Designing a minibinder against a Marichromatium DUF4224 domain-containing protein

Target sequence: MSAFLSEEDIKRMTKRVRPSAQRRALDRMGVRYLTRPDGRPIVARATIEHSVTERSISPEPNWSAL

Starting binder sequence: MEIEEFLKLSPKQQLKVIKKYIDSFSKVPPIYADAYIDELIDFMDVSPDKKATKKLFRKSKKGKEIIDYARKHSSKSTLNDLLSVVN

Predicted starting complex, target first:
Amino acid sequence: MSAFLSEEDIKRMTKRVRPSAQRRALDRMGVRYLTRPDGRPIVARATIEHSVTERSISPEPNWSAL
Amino acid sequence: MEIEEFLKLSPKQQLKVIKKYIDSFSKVPPIYADAYIDELIDFMDVSPDKKATKKLFRKSKKGKEIIDYARKHSSKSTLNDLLSVVN
Repeated sequence: MSAFLSEEDIKRMTKRVRPSAQRRALDRMGVRYLTRPDGRPIVARATIEHSVTERSISPEPNWSAL
Repeated sequence: MEIEEFLKLSPKQQLKVIKKYIDSFSKVPPIYADAYIDELIDFMDVSPDKKATKKLFRKSKKGKEIIDYARKHSSKSTLNDLLSVVN
């Protein structure tokens, strides 16, 4: 359904595999979501248009350089 | 490291990355600690040899420091995820 982000979209956006970690990332980004019974987040495309324009996605540090 | 890069590594190289992440946690600024922990969890989750990753974590001198940090400072959700990959 194009009204909601795909699972791959959420993985790319959050850079996380676990649903719980995806939800934590969405919380940090200020993106609202619904939670399925299995824990996977559901994000409406319209929500992304509002949330992303209000907050920059923080760059992830390169831990490999440590 | 991106998860896509990690998945292309051999199992032996994956364990080296996991060990480096565990051992380097003390150098991570606190504002990034939870994201760092999440990335470590992802690597342990996608690694094919769960017994080896768990053993590596348990034998590392720094593993306890990561658990202690999560208990004191991270969300319960983060702590539960961490315990699930290390136990």

All structures and binding effects here are computed estimates, which only experiments could confirm.

The first design made the swap D81W in helix 6 of the binder, and binding was expected to decrease relative to the starting sequence, which served as the baseline. D81 had formed salt bridges with target R18 and R24 and a hydrogen bond to target S20. The variant could not be placed reliably on the target. A bulky, neutral indole presumably could not stand in for a small carboxylate between arginines.

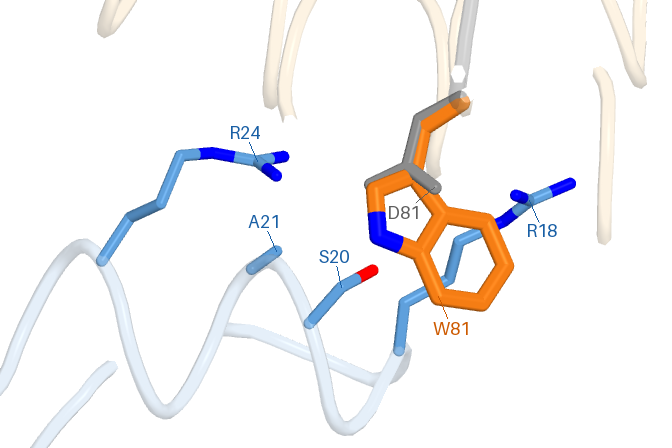
D81W laid onto the earlier pose, with the old side chain in gray, the new one in orange and target R18, S20 and R24 in blue. Each close-up shows one of several predicted models, with close polar atoms joined by dashes; some don't hold up in repeat predictions, and the text doesn't count them.

In the D45V/R58K/S77E design, predicted recognition of the target was about the same, and the baseline was kept. V45 gave up a salt bridge to target R18, while E77 traded hydrogen bonds to target R24 for salt bridges with R23 and R24. Binder position 58 had no lasting contact before or after. The loss at one site may have offset the gain at the other.

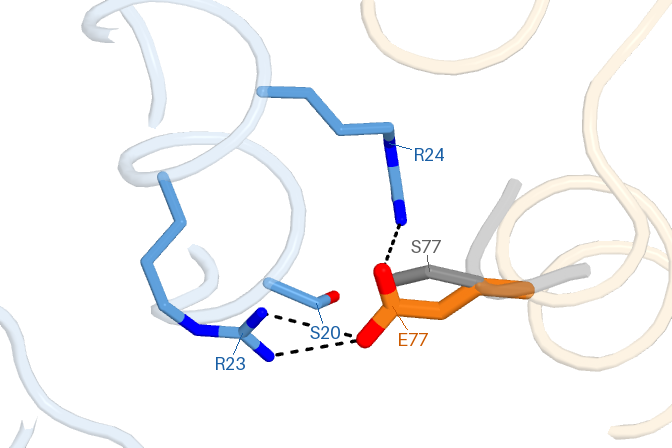
S77E beside target S20, R23 and R24.

The Y21D/Y36F/E39I/D81T design was predicted to engage the target far less strongly than the baseline did. Binder Y21 and Y36 had rested against target W63, and binder E39 had hydrogen-bonded to it. The swaps therefore altered the surroundings of that tryptophan while also removing the charge at 81. No dependable bound arrangement emerged, and the blame could not be divided among them.

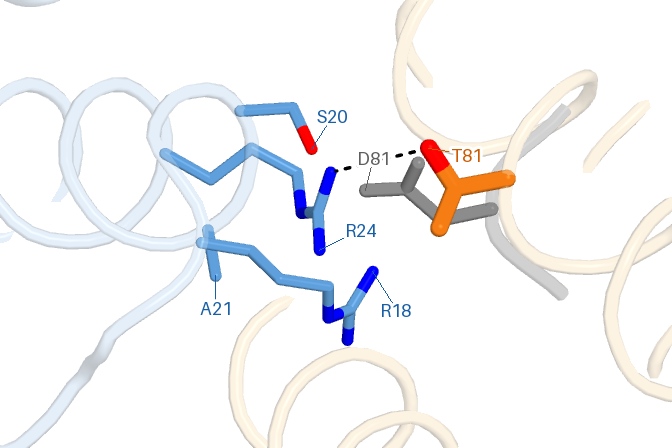
D81T with target R18, S20 and R24.

With D81S alone in place, modelled engagement was far worse than the baseline's, and the binder's position was uncertain. Serine is small and can hydrogen-bond, but it cannot form the salt bridges that D81 made with target R18 and R24. Since both a small and a large neutral residue had fared poorly, lost charge seemed a likelier common cause than crowding.

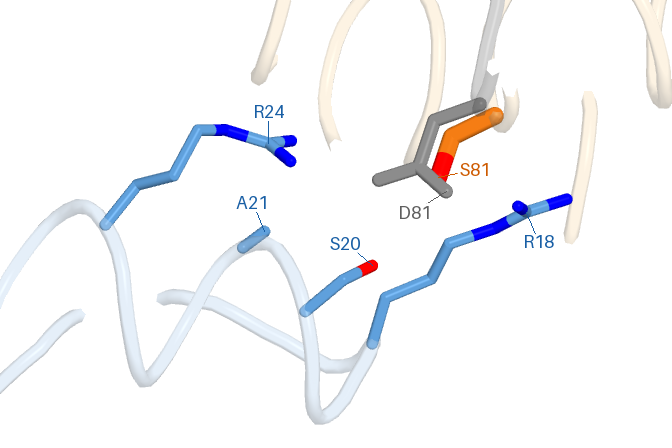
D81S laid onto the earlier pose near target R18, S20 and R24.

For Y21R/D38M/D45Q, binding was expected to fall far below the baseline. Binder D38 had paired with target R24 and R28, and binder D45 with target R18. Both acids became neutral, and an arginine replaced a ring that had lain against target W63. The complex was too uncertain to read, but a more positive binder would plausibly suit this arginine-rich surface less well.

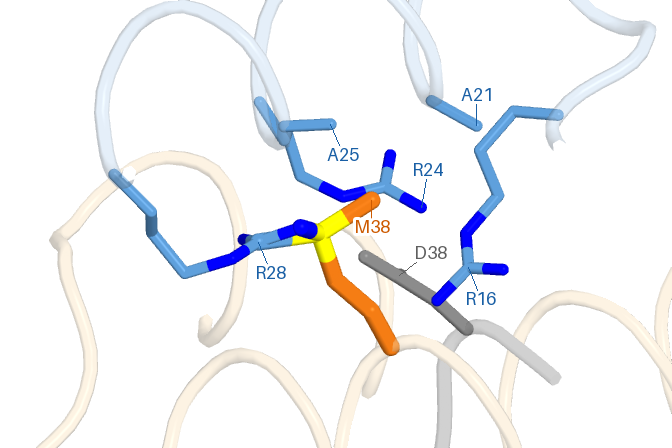
D38M among target R16, R24 and R28.

In the Y32L/T78N/D81Q design, computed recognition was far poorer than in the baseline, with no settled placement. Binder Y32 had contacted target P61 and W63, and binder T78 had hydrogen-bonded to target R24. Glutamine at 81 kept polarity without charge, which fitted the earlier losses there, although the other swaps may have contributed.

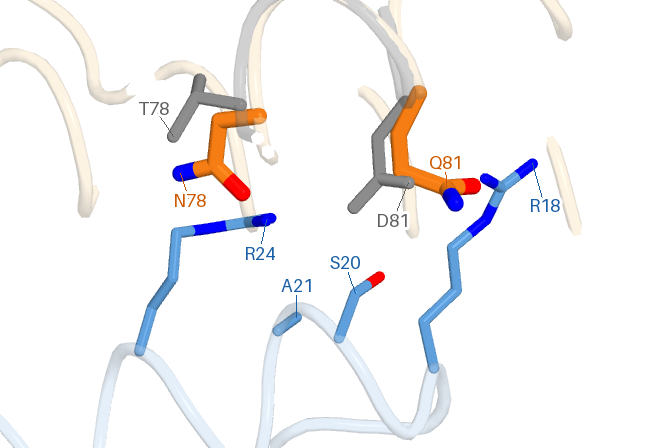
D81Q and T78N laid onto the earlier pose by target R18, S20 and R24.

The E2A/V28M/E39A design was modelled as engaging the target less strongly than the baseline did. It removed the side chains that had formed a salt bridge with target K15 and a hydrogen bond with target W63, and lengthened binder V28 beside that tryptophan. Any relief of repulsion between binder E39 and target E60 was apparently not enough to compensate. The new contacts could not be assigned.

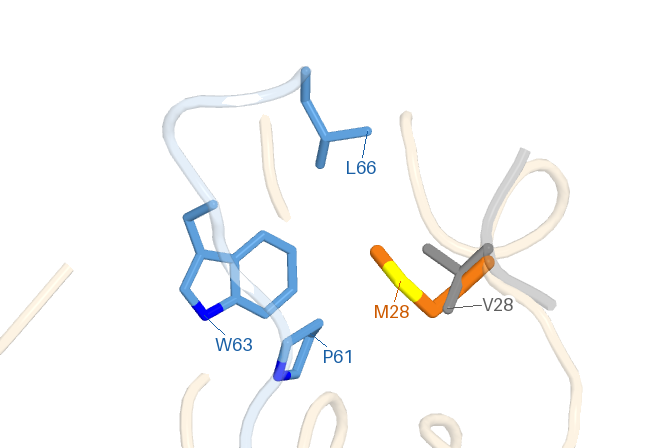
V28M next to target P61, W63 and L66.

With Y32H in place, the target was predicted to be engaged better than by the baseline, and this design became the new baseline. In binder helix 3, H32 lay against target P61 and W63 just as the tyrosine had. Histidine retains a flat ring suited to proline and tryptophan surfaces, but the unchanged contacts did not explain the gain.

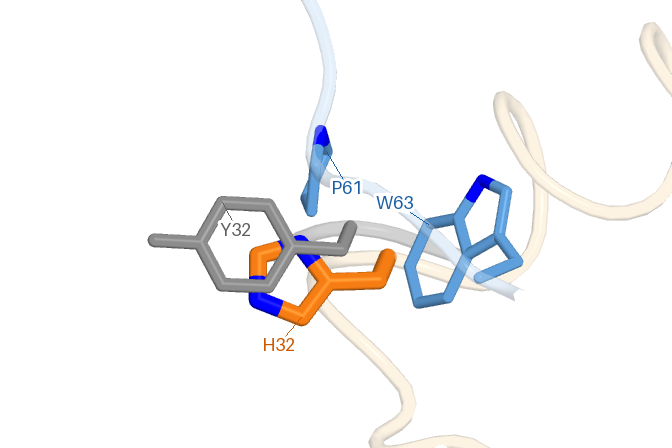
Y32H alongside target P61 and W63.

Once M1R/D45E/D81E/V85I was added, binding was expected to decrease sharply from the new baseline. Binder M1 and V85 had only grazed the target, whereas D45 and D81 had both formed salt bridges with target R18. The acids kept their charge but grew longer, so their reach may have mattered. Without a trustworthy model of the complex, that could not be separated from the other swaps.

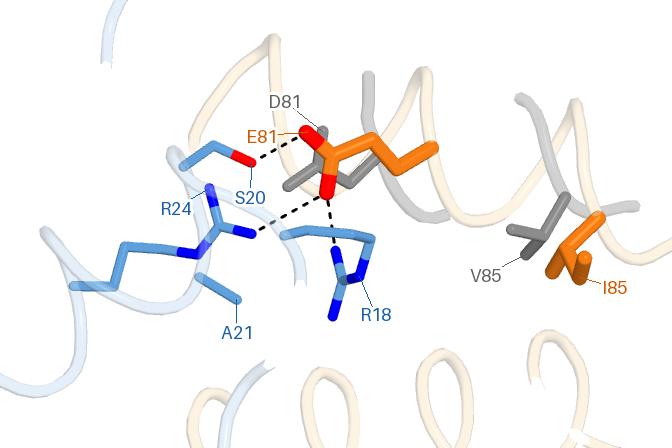
D81E and V85I near target R18, S20 and R24.

In the design carrying D81E as its only new swap, predicted recognition was poorer than in the baseline. E81 kept the salt bridges to target R18 and R24 and the hydrogen bond to S20, but no longer lay snugly against R18. That arginine gained binder D38 and D42 as partners and lost D45, while the bonds from binder D42 to target R16 and from binder E39 to target W63 disappeared. The extra methylene seemed to disturb the wider network, suggesting that position 81 needed aspartate's length as well as its charge.

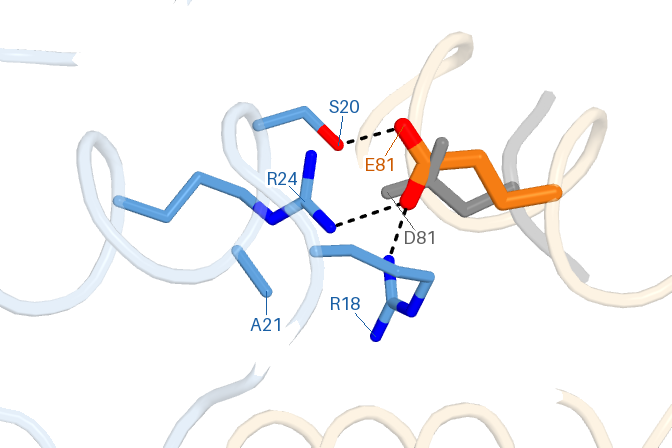
D81E facing target R18, S20 and R24.

The I3M/V28I/E39S/D45A design was computed to engage the target far less strongly than the baseline did, and it found no clear docking position. Serine was probably too short to reproduce the contacts of binder E39 with target R16 and W63, and alanine offered little to target R18. The swaps at 3 and 28, near target V17 and W63 respectively, could also have played a part.

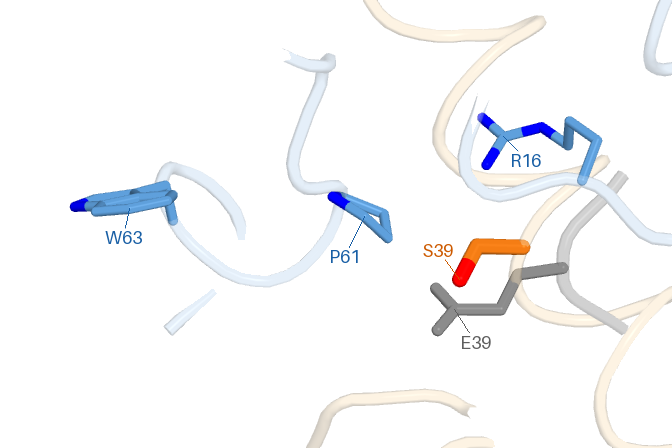
E39S with target R16, P61 and W63.

With E2V/H32I/D42F/S77K in place, predicted engagement was far worse than the baseline's. Binder D42 had formed a salt bridge with target R16 and a hydrogen bond to the backbone of V17, neither of which a phenylalanine side chain can make. The design also lost the acid at 2 and the ring at 32, and put a lysine where serine had bonded to target R24. Each was a plausible cost, though the bound geometry remained unresolved.

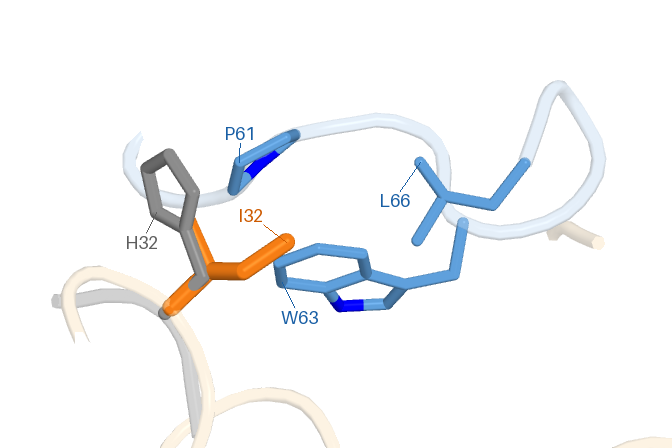
H32I laid onto the earlier pose beside target P61, W63 and L66.

For I3F/A35M/D38G/D42S, binding was expected to drop far below the baseline, and no reliable complex was obtained. The swaps at 38 and 42 stripped helix 3 of acids that had paired with target R16, R24 and R28. Glycine may also have loosened the helix, and the larger side chain at 35 may have crowded a spot where the binder backbone had bonded to target R16.

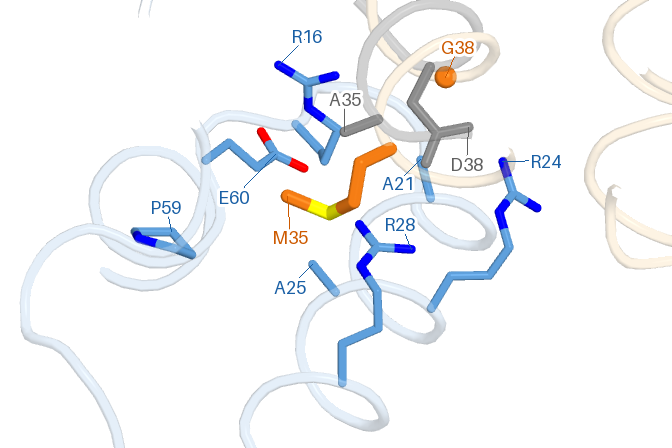
A35M and D38G laid onto the earlier pose among target R16, R24, R28 and E60.

In the I3V/D45M/D81P design, modelled recognition was far poorer than in the baseline. The acids that had held target R18 from binder positions 45 and 81 were both removed, and proline may additionally have distorted helix 6. Binder I3 had only brushed target V17. The variant's placement was too doubtful to show new contacts.

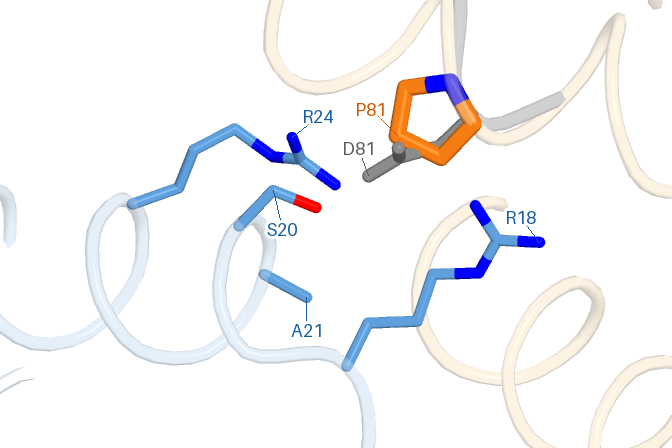
D81P laid onto the earlier pose with target R18, S20 and R24.

The D45V/S77E/T78L design was predicted to engage the target far more strongly than the baseline did, and all three swaps were carried forward. E77 formed salt bridges with target R23 and R24, and L78 lay against R24 without threonine's hydrogen bond. V45 made only light contact with target R18, which now paired with binder D38 and D42. Leucine may suit the hydrocarbon stem of an arginine whose charge is already met by acids. The earlier level result with D45V and S77E pointed toward T78L, but that design also differed at 32 and 58, so the leucine's effect was not isolated.

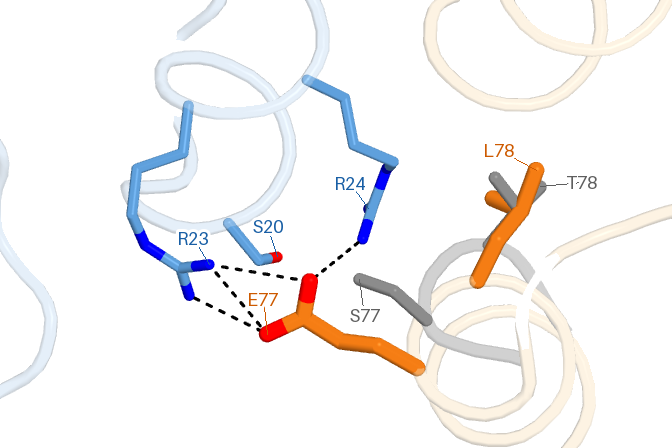
S77E and T78L beside target S20, R23 and R24.

With H32N/E39Q/I41L in place, computed engagement was far worse than for this new baseline. The binder shifted, its E2 lost the salt bridge to target K15, and Q39 only skimmed target R16, where E39 had rested. L41 kept the contact with target R18. Losing the ring at 32 may have mattered, but neither H32 in this baseline nor N32 made a steady contact, so the cause stayed unclear.

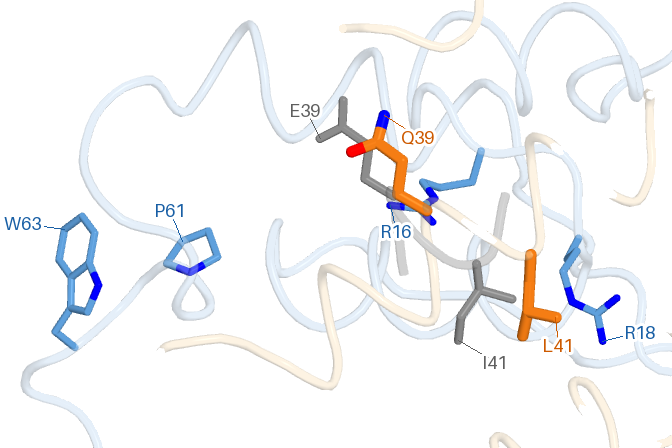
E39Q and I41L with target R16, R18, P61 and W63.

Once E4D/E39Q/I41L/V46M was introduced, binding was expected to increase, and this design became the baseline. Binder M46 settled against target V17, which valine had hardly reached, and Q39 hydrogen-bonded to target W63. L41 stayed on target R18, D4 made no lasting contact, and binder D42 gained a hydrogen bond to the R18 backbone while losing its salt bridge to target R16. Fuller nonpolar contact with V17 was a plausible benefit, though no swap was tested alone. E39Q and I41L had now appeared in both a loss and a gain, so the accompanying swaps evidently mattered.

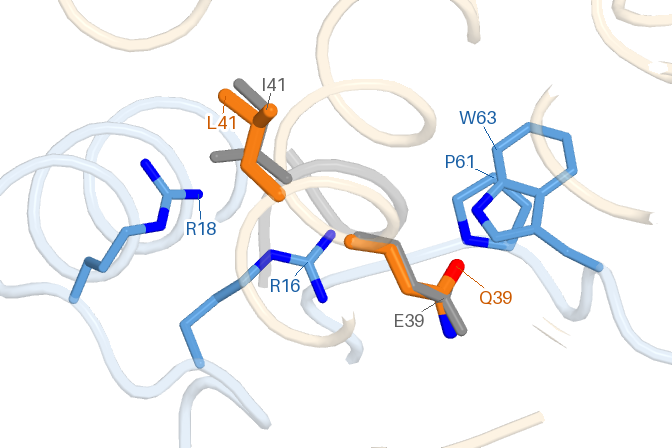
E39Q and I41L near target R16, R18, P61 and W63.

In the Y36Q/D42S/L78F design, predicted recognition was far poorer than in the baseline, with no well-defined complex. Binder Y36 had covered target W63 and L66, while D42 had paired with target R18 and bonded to the backbone of V17 and R18. Glutamine and serine probably could not fill those roles, and phenylalanine may have fitted target R24 less well than leucine.

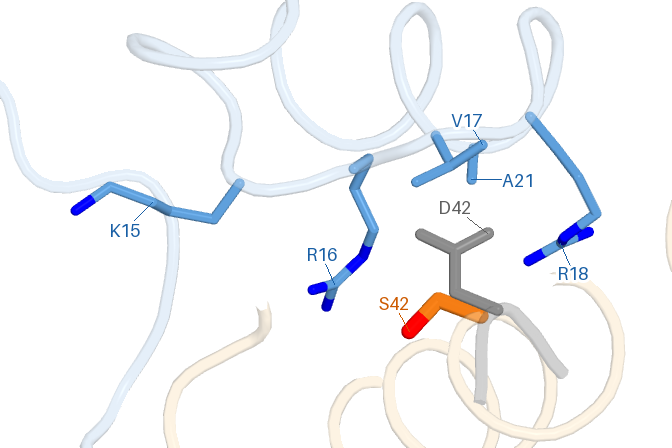
D42S laid onto the earlier pose by target R16, V17 and R18.

The L7I/D42K/E77D/D81A design was predicted to engage the target far less strongly than the baseline did, and it could not be positioned with confidence. Around target R18, one binder acid became positive and another neutral, which likely replaced attraction with repulsion. The shorter acid at 77 may also have reached target R23 and R24 less easily. Binder L7 had made no steady contact.

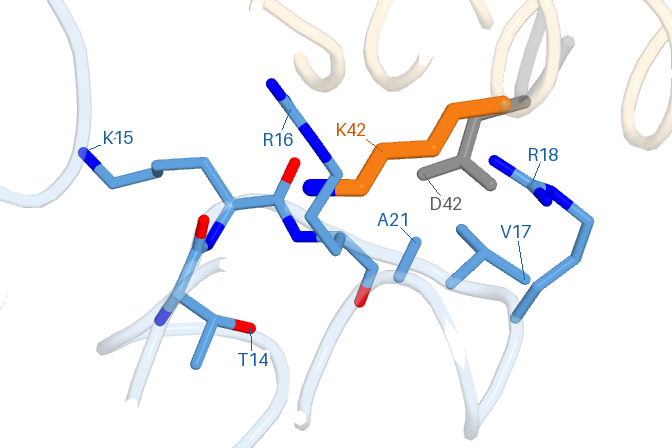
D42K laid onto the earlier pose near target K15, R16, V17 and R18.

The best design overall carried E4D/Y32H/E39Q/I41L/D45V/V46M/S77E/T78L. It was predicted to bind far better than the starting sequence, with a confidently modelled interface.

Final binder sequence: MEIDEFLKLSPKQQLKVIKKYIDSFSKVPPIHADAYIDQLLDFMVMSPDKKATKKLFRKSKKGKEIIDYARKHSSKELLNDLLSVVN

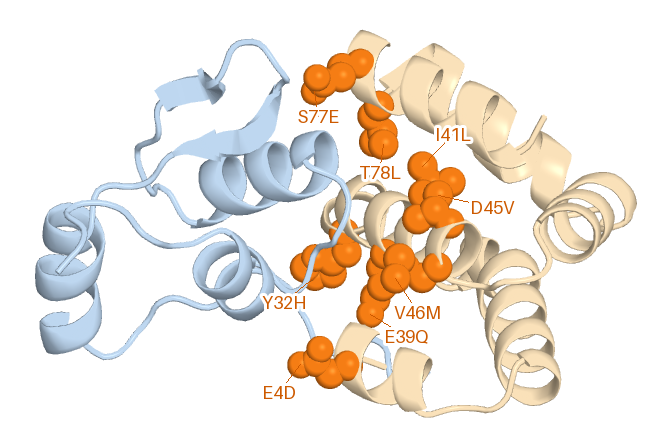
The whole final complex, with the target in pale blue, the binder in pale orange and the side chains that differ from the start as orange spheres.

Taken together, the predictions favored well-placed acids against the target's basic stretch from K15 to R24. The clearest case was binder D81, which bridged target R18 and R24 and bonded to S20. Every design that replaced it fared worse, even with glutamate. Binder D38 paired with the same arginines, D42 with target R18 and the nearby backbone, E77 with target R23 and R24, and E2 with target K15, although these positions were only changed alongside others. Not every acid was needed, since the best design had neutral residues at 39 and 45.

The predictions also favored nonpolar side chains beside those salt bridges: binder L41 and V45 on target R18, L78 on target R24, and I3 and M46 on target V17. Around target W63, they favored rings at binder 21, 32 and 36, with histidine preferred to tyrosine at 32, together with valine at 28 and a hydrogen-bonding side chain such as glutamine at 39. They argued against resizing D81, neutralizing binder 38, 42 or 81, bringing positive charge toward the target's arginines, or taking the rings away from its tryptophan.